The target was the PucR C-terminal helix-turn-helix domain-containing protein from Dorea: MGKSTPVFQVHHSYESALTAINTLTNTSENFALFDDLTLQLILSSVTDDTRNHFLQKTISGLSTQDLDIIKVYFSEDMSLIRTCGKLYLHKNTLQYKLNRIHKITGLNPRKFQDAVLLYLAVLLRTNL

The starting design was a 64-residue minibinder: SRRRRIDRRMQRTARYFLSLLRSGLRNARERADAFVRRIREEEGDEENAELAARTLDKFLRIFQ

Predicted complex (target, then binder):
Amino acid sequence: MGKSTPVFQVHHSYESALTAINTLTNTSENFALFDDLTLQLILSSVTDDTRNHFLQKTISGLSTQDLDIIKVYFSEDMSLIRTCGKLYLHKNTLQYKLNRIHKITGLNPRKFQDAVLLYLAVLLRTNL
Amino acid sequence: SRRRRIDRRMQRTARYFLSLLRSGLRNARERADAFVRRIREEEGDEENAELAARTLDKFLRIFQ
């Protein structure tokens, strides 16, 4: 079965190379060297079906304004004070908006483990 | 800096979640356990390994 099919042979080599890349990215290599282009290539390799499933389960209920709020919040290292400064919001208002985002998504932007999932969702949504 | 440190941890975990999504979640639990073990063994960072383990568990539950 398929013992003299060059296309089949190339396909196996390509998948093996992708597997090796995935193994390397899972090691303790230096993530500080990732640039935006490398991240964009990885994001674009996720299938549309998998991407849409993840987005539907995480951020589909959020408005564009909600997404901007958590995007700034993550860029300011999850600092309420710095985020309020950038968005020109009072601290209580930002807390209310983050609590509302938590209620809608089931993910708390102030907890690191949930924040990572929201961050990933924002990346997947904005890159494609 | 504080900003760089948080961003690096978030990026590393998000990149790993991307690799699980690319695989179609095949053997995702086994791969997640191996990832956490690698953090613990290669970096000696028990706190980060524990955080990654809980985050991966929450990620996998999205697809249950």

The target site was mostly helical, with hydrophobic residues such as I42, F54, F74, F112, V116, L117, Y119 and L120 alongside polar ones such as H53, Q113 and D114. Loops contributed T27, D77, M78 and S79, among others. All structures and binding effects described here were computed, not measured.

## Design 1: M10->V

According to the structural model, M10->V in binder helix 1 left binding about the same. The starting design, our first baseline, could not be placed reliably on the target, whereas the variant rested V10 against target F112, A115, V116 and Y119. Valine suits such hydrophobic neighbours, but the contacts brought no clear advantage and M10 stayed.

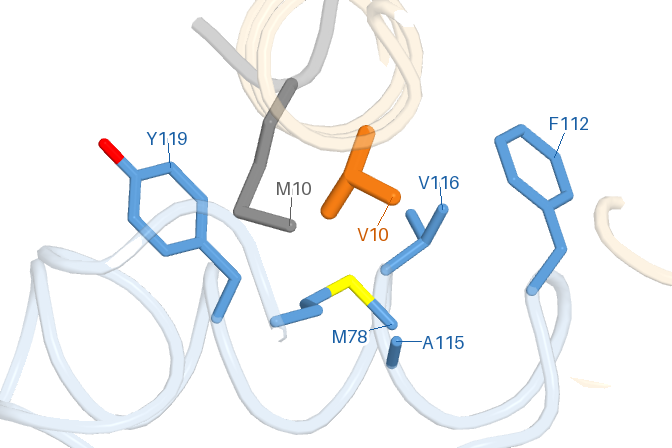
M10->V, with the old side chain in gray, the new one in orange and target M78, F112, A115, V116 and Y119 in blue. These views use one predicted model apiece and draw its polar contacts as dashes; some don't hold up in repeat predictions, and the text doesn't count them.

## Design 2: R3->L

The model's output for R3->L was essentially unaltered binding. Trading a positive charge for a hydrophobic side chain near the start of helix 1 left the binder's placement uncertain, and R3 was retained.

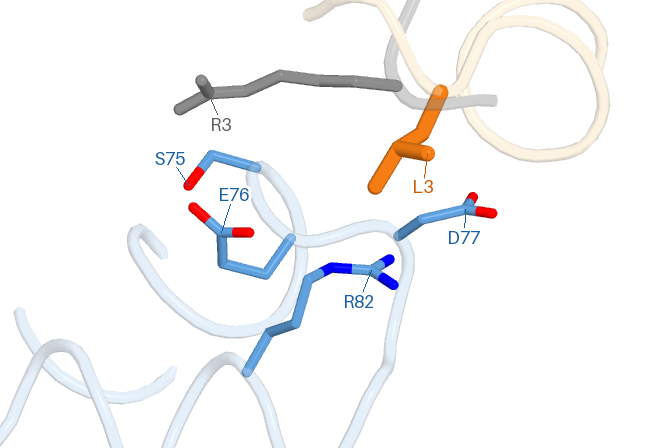
R3->L, with target S75, E76, D77 and R82.

## Design 3: L51->K

Swapped into the baseline, L51->K impaired predicted binding and was dropped. It put a charge in place of a hydrophobic side chain on helix 3, but neither version docked convincingly enough to show why that mattered.

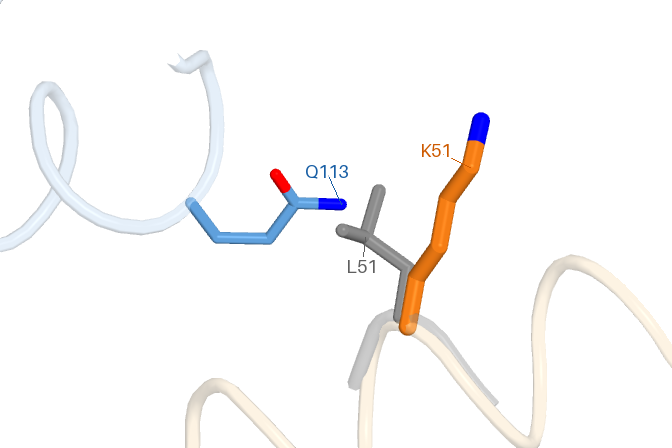
L51->K and target Q113, with the old binder overlaid on the new pose.

## Design 4: R9->Q

With R9->Q, interaction with the target was predicted to be less favourable. Glutamine kept this helix 1 position polar while removing its charge. No dependable contacts were available to explain the loss, and R9 stayed.

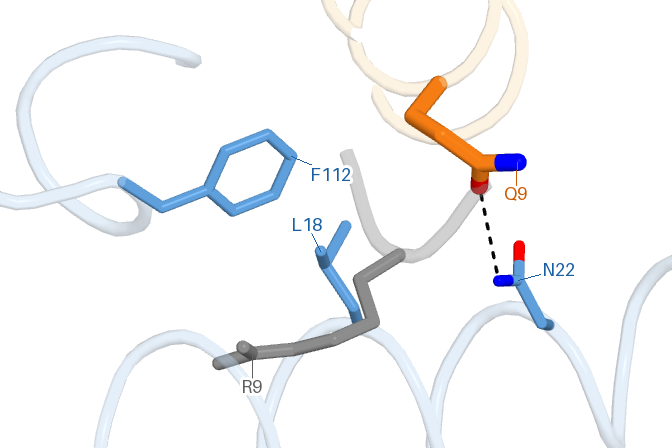
R9->Q and target L18, N22 and F112, with the old binder overlaid on the new pose.

## Design 5: M10->R

In the structural model, M10->R decreased binding, so it was set aside. Since valine had been tolerated here, the position may prefer a nonpolar side chain, although neither this variant nor the baseline had a trustworthy pose.

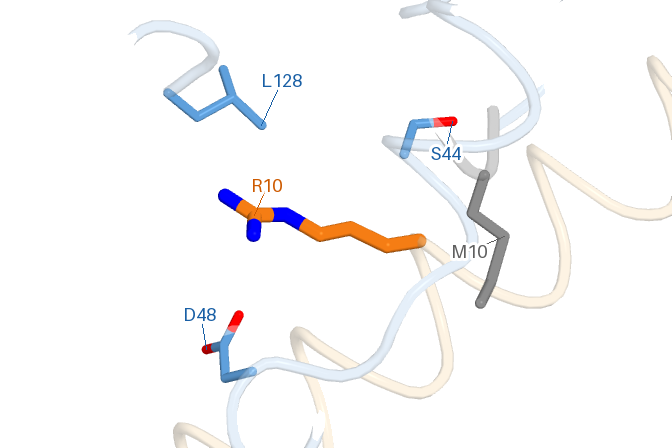
M10->R and target S44, D48 and L128, with the old binder overlaid on the new pose.

## Design 6: F17->Y

The prediction for F17->Y was impaired binding. The change added only a hydroxyl to a ring on helix 1. With the docking unresolved before and after, the cause remained unclear, and tyrosine was not kept.

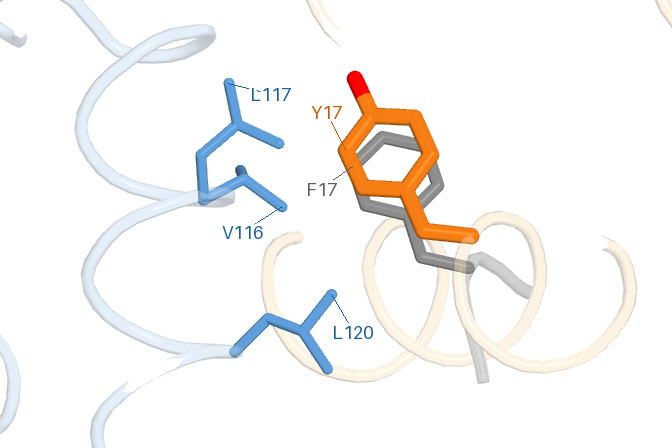
F17->Y, with target V116, L117 and L120.

## Design 7: T13->S

Introduced into the baseline, T13->S weakened modelled binding. Serine keeps threonine's hydroxyl but lacks its methyl group, so helix 1 may have lost useful nonpolar surface. The uncertain poses could not confirm this, and T13 remained.

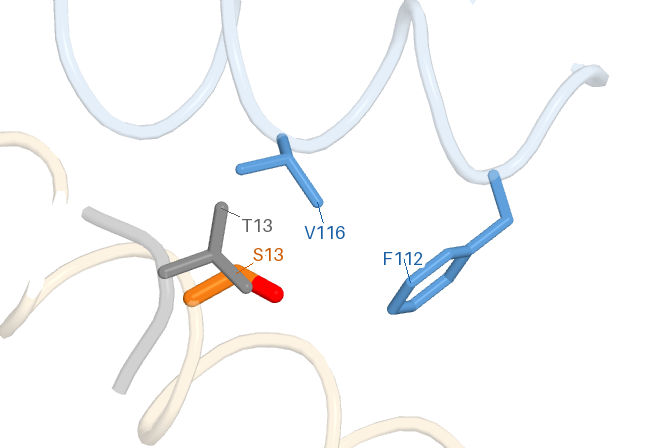
T13->S, with target F112 and V116.

## Design 8: R38->L

Under R38->L, the interaction was expected to be disfavoured. Leucine removed a charge and the side chain's hydrogen-bond donors from helix 2, but neither version gave reliable contacts to interpret. The baseline kept R38.

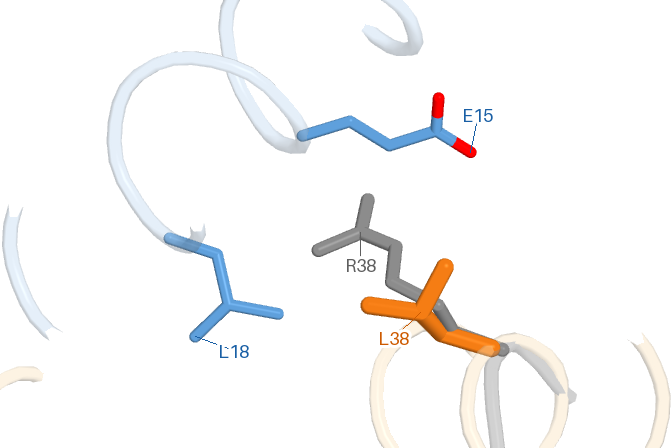
R38->L and target E15 and L18, with the old binder overlaid on the new pose.

## Design 9: R2->Y

According to the model, R2->Y made little difference to binding. The arginine's placement had been uncertain, and the tyrosine, at the tip of helix 1, found no consistent partner on the target. It was not carried forward.

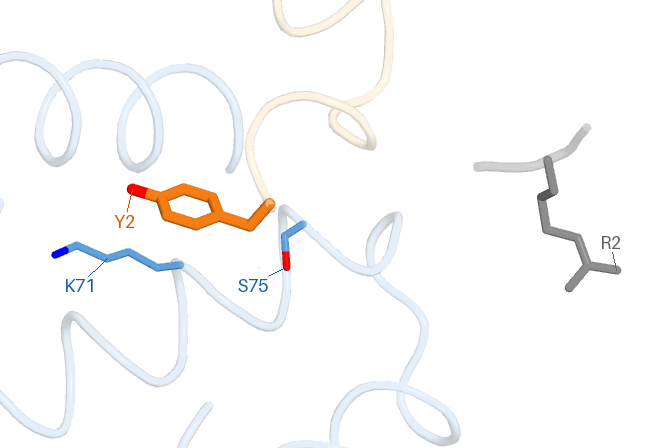
R2->Y and target K71 and S75, with the old binder overlaid on the new pose.

## Design 10: R22->A

The computed result for R22->A was greatly improved binding, and it became the baseline. With R22 the binder had no well-defined position, while in the variant A22 on helix 1 just grazed target Y14, L18, S45 and V46.

Such light contact seems too little to explain the gain. More plausibly, the long, charged arginine had obstructed docking, and a small, helix-friendly alanine let the rest of the binder settle.

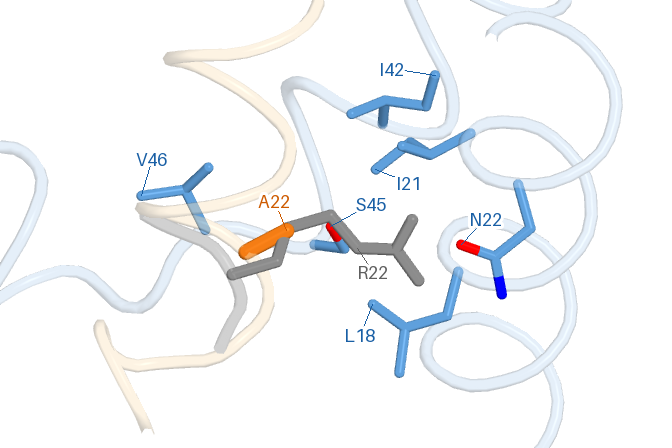
R22->A, with target L18, I21, N22, I42, S45 and V46.

## Design 11: D7->M

Added to the new baseline, D7->M strongly boosted predicted binding. D7 on helix 1 had made no lasting contact, but methionine nestled against target F74, D77, M78 and Y119. Binder R3 also gained a hydrogen bond to the backbone of target M78 and contact with S79.

A flexible, nonpolar side chain probably suited the aromatic rings here, and removing a negative charge near target D77 may have helped too. M7 was carried forward with A22.

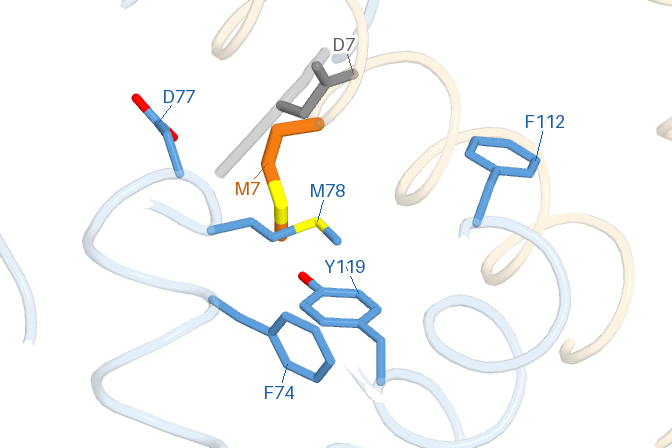
D7->M, with target F74, D77, M78, F112 and Y119.

## Design 12: A14->M

With A14->M, the modelled interaction became far less favourable. A14 on helix 1 had sat against target Y119, whereas methionine reached V116, L120 and L123. Meanwhile, binder M7 and Q11 lost contact with target Y119, and binder R3 lost its packing against target S79.

The extra bulk likely shifted the helix, buying local contacts at its neighbours' expense. A14 stayed.

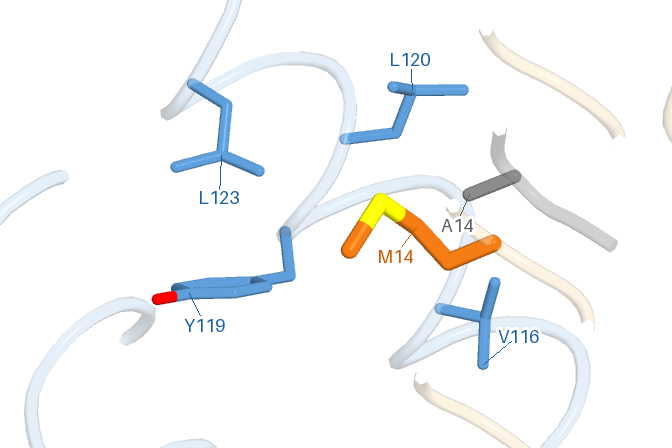
A14->M, with target V116, Y119, L120 and L123.

## Design 13: L51->M

The structural model indicated that L51->M left binding roughly unchanged. Leucine had lain against target F112 and Q113, and methionine kept only F112. A similarly sized hydrophobic side chain apparently served about as well, and the baseline retained L51.

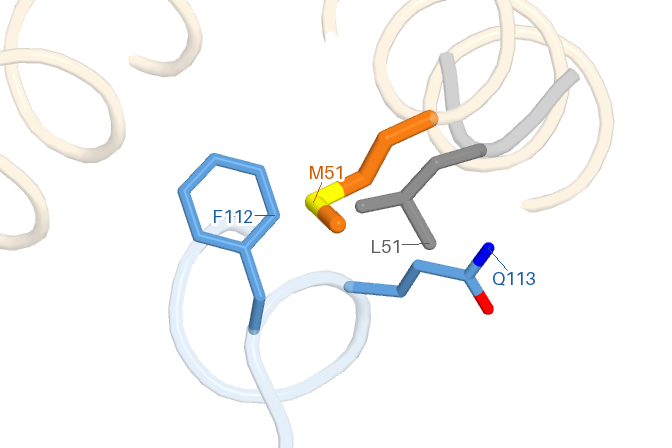
L51->M, with target F112 and Q113.

## Design 14: R8->A

For R8->A, the model returned much the same binding. R8 on helix 1 had only brushed target F31, and alanine made no persistent contact. The position seemed to contribute little, and the change was not adopted.

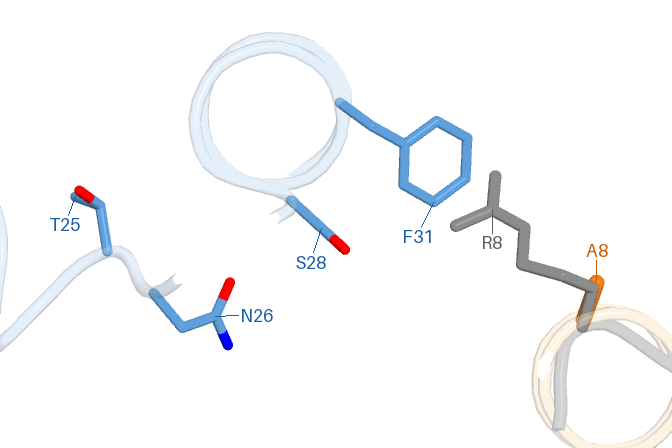
R8->A, with target T25, N26, S28 and F31.

## Design 15: R54->E

Placed in the baseline, R54->E did not appreciably alter predicted binding. Arginine on helix 3 had skimmed target Q113, while glutamate formed a hydrogen bond with it. That bond may have merely repaid the cost of displacing water from the polar groups. R54 remained.

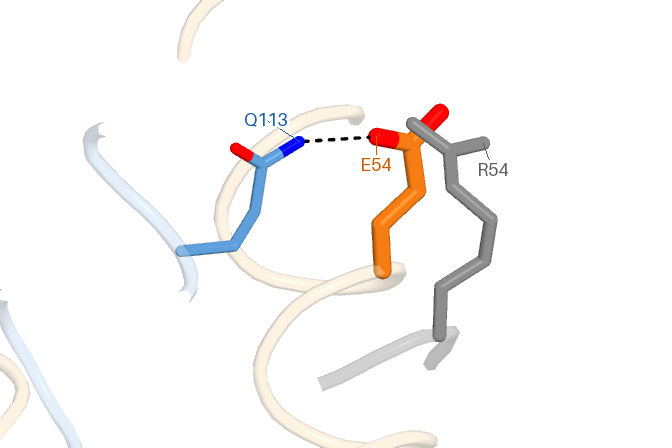
R54->E, with target Q113.

## Design 16: L51->W

Under L51->W, the computed interaction was disfavoured. Tryptophan kept leucine's contacts with target F112 and Q113 and added V116. Elsewhere, binder I6 gained contact with target F112, but binder M10 lost target F74.

The large ring may have disturbed the seating of helix 1, and it was dropped. Together with the lysine and methionine results, this suggested a preference for a medium-sized hydrophobic residue.

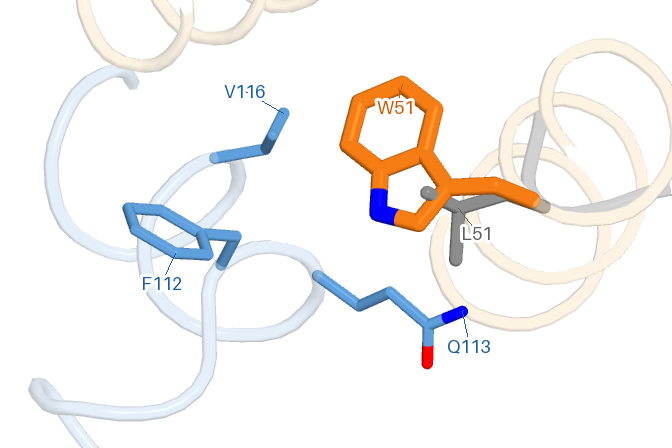
L51->W, with target F112, Q113 and V116.

## Design 17: F17->I

According to the structural model, F17->I greatly increased binding, and it joined the baseline. Phenylalanine had pressed against target V116 and L117. Isoleucine met target L120 instead, while binder F59 gave up its own contact with that residue.

The contacts alone do not explain so large a gain. As tyrosine had fared worse than phenylalanine in the starting design, one reading is that a compact aliphatic side chain fits here better than a ring.

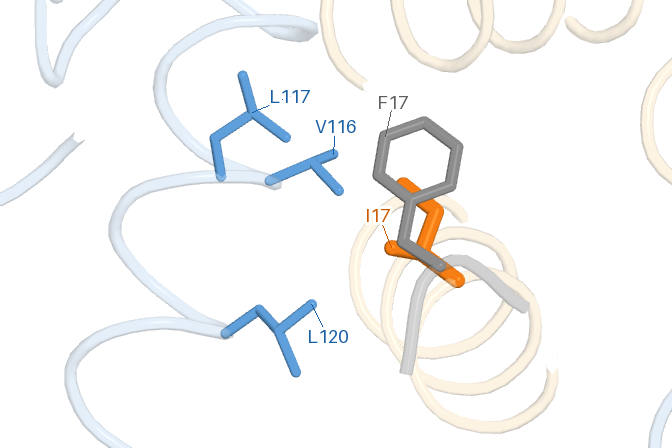
F17->I, with target V116, L117 and L120.

## What this target wants

The best design combined D7->M/F17->I/R22->A and was predicted to bind far better than the start, with a confidently modelled interface: SRRRRIMRRMQRTARYILSLLASGLRNARERADAFVRRIREEEGDEENAELAARTLDKFLRIFQ

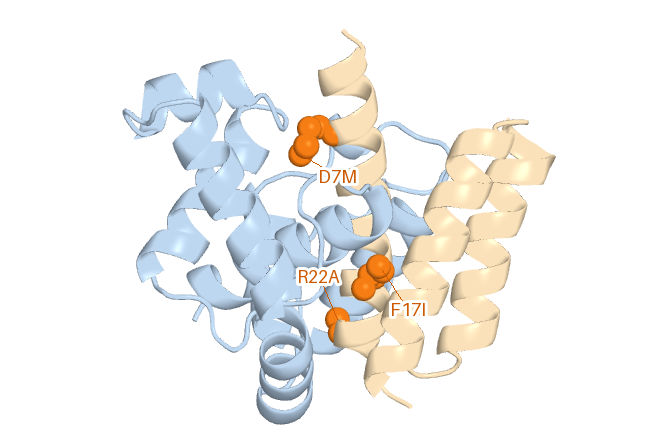
The final complex, with the target in pale blue, the binder in pale orange and side chains that differ from the start as orange spheres.

Binder helix 1 carried most of the interface. Its M7 and M10 met target F74, with M10 also covering M78, F112, A115 and V116. Binder Q11 hydrogen-bonded to target Y119, and binder I17 and L18 converged on target L120. From helix 3, L51 touched target F112, while binder F59, I62 and F63 gathered around target F54.

Other polar links included hydrogen bonds from binder R3 to the backbone of target M78, and from binder R38 to the backbone of target T25 and T27. Binder K58 formed a salt bridge with target D114, though no design tested its contribution.

On the binder, the predictions favoured methionine at 7, isoleucine at 17, small alanines at 14 and 22, and medium-sized hydrophobic residues at 10 and 51. They also favoured keeping R9, T13 and R38, although those comparisons lacked reliable poses. They argued against positive charge at 10, 22 or 51, aspartate at 7, aromatic rings at 17, and extra bulk at 14 or 51, even where that bulk reached more of the target.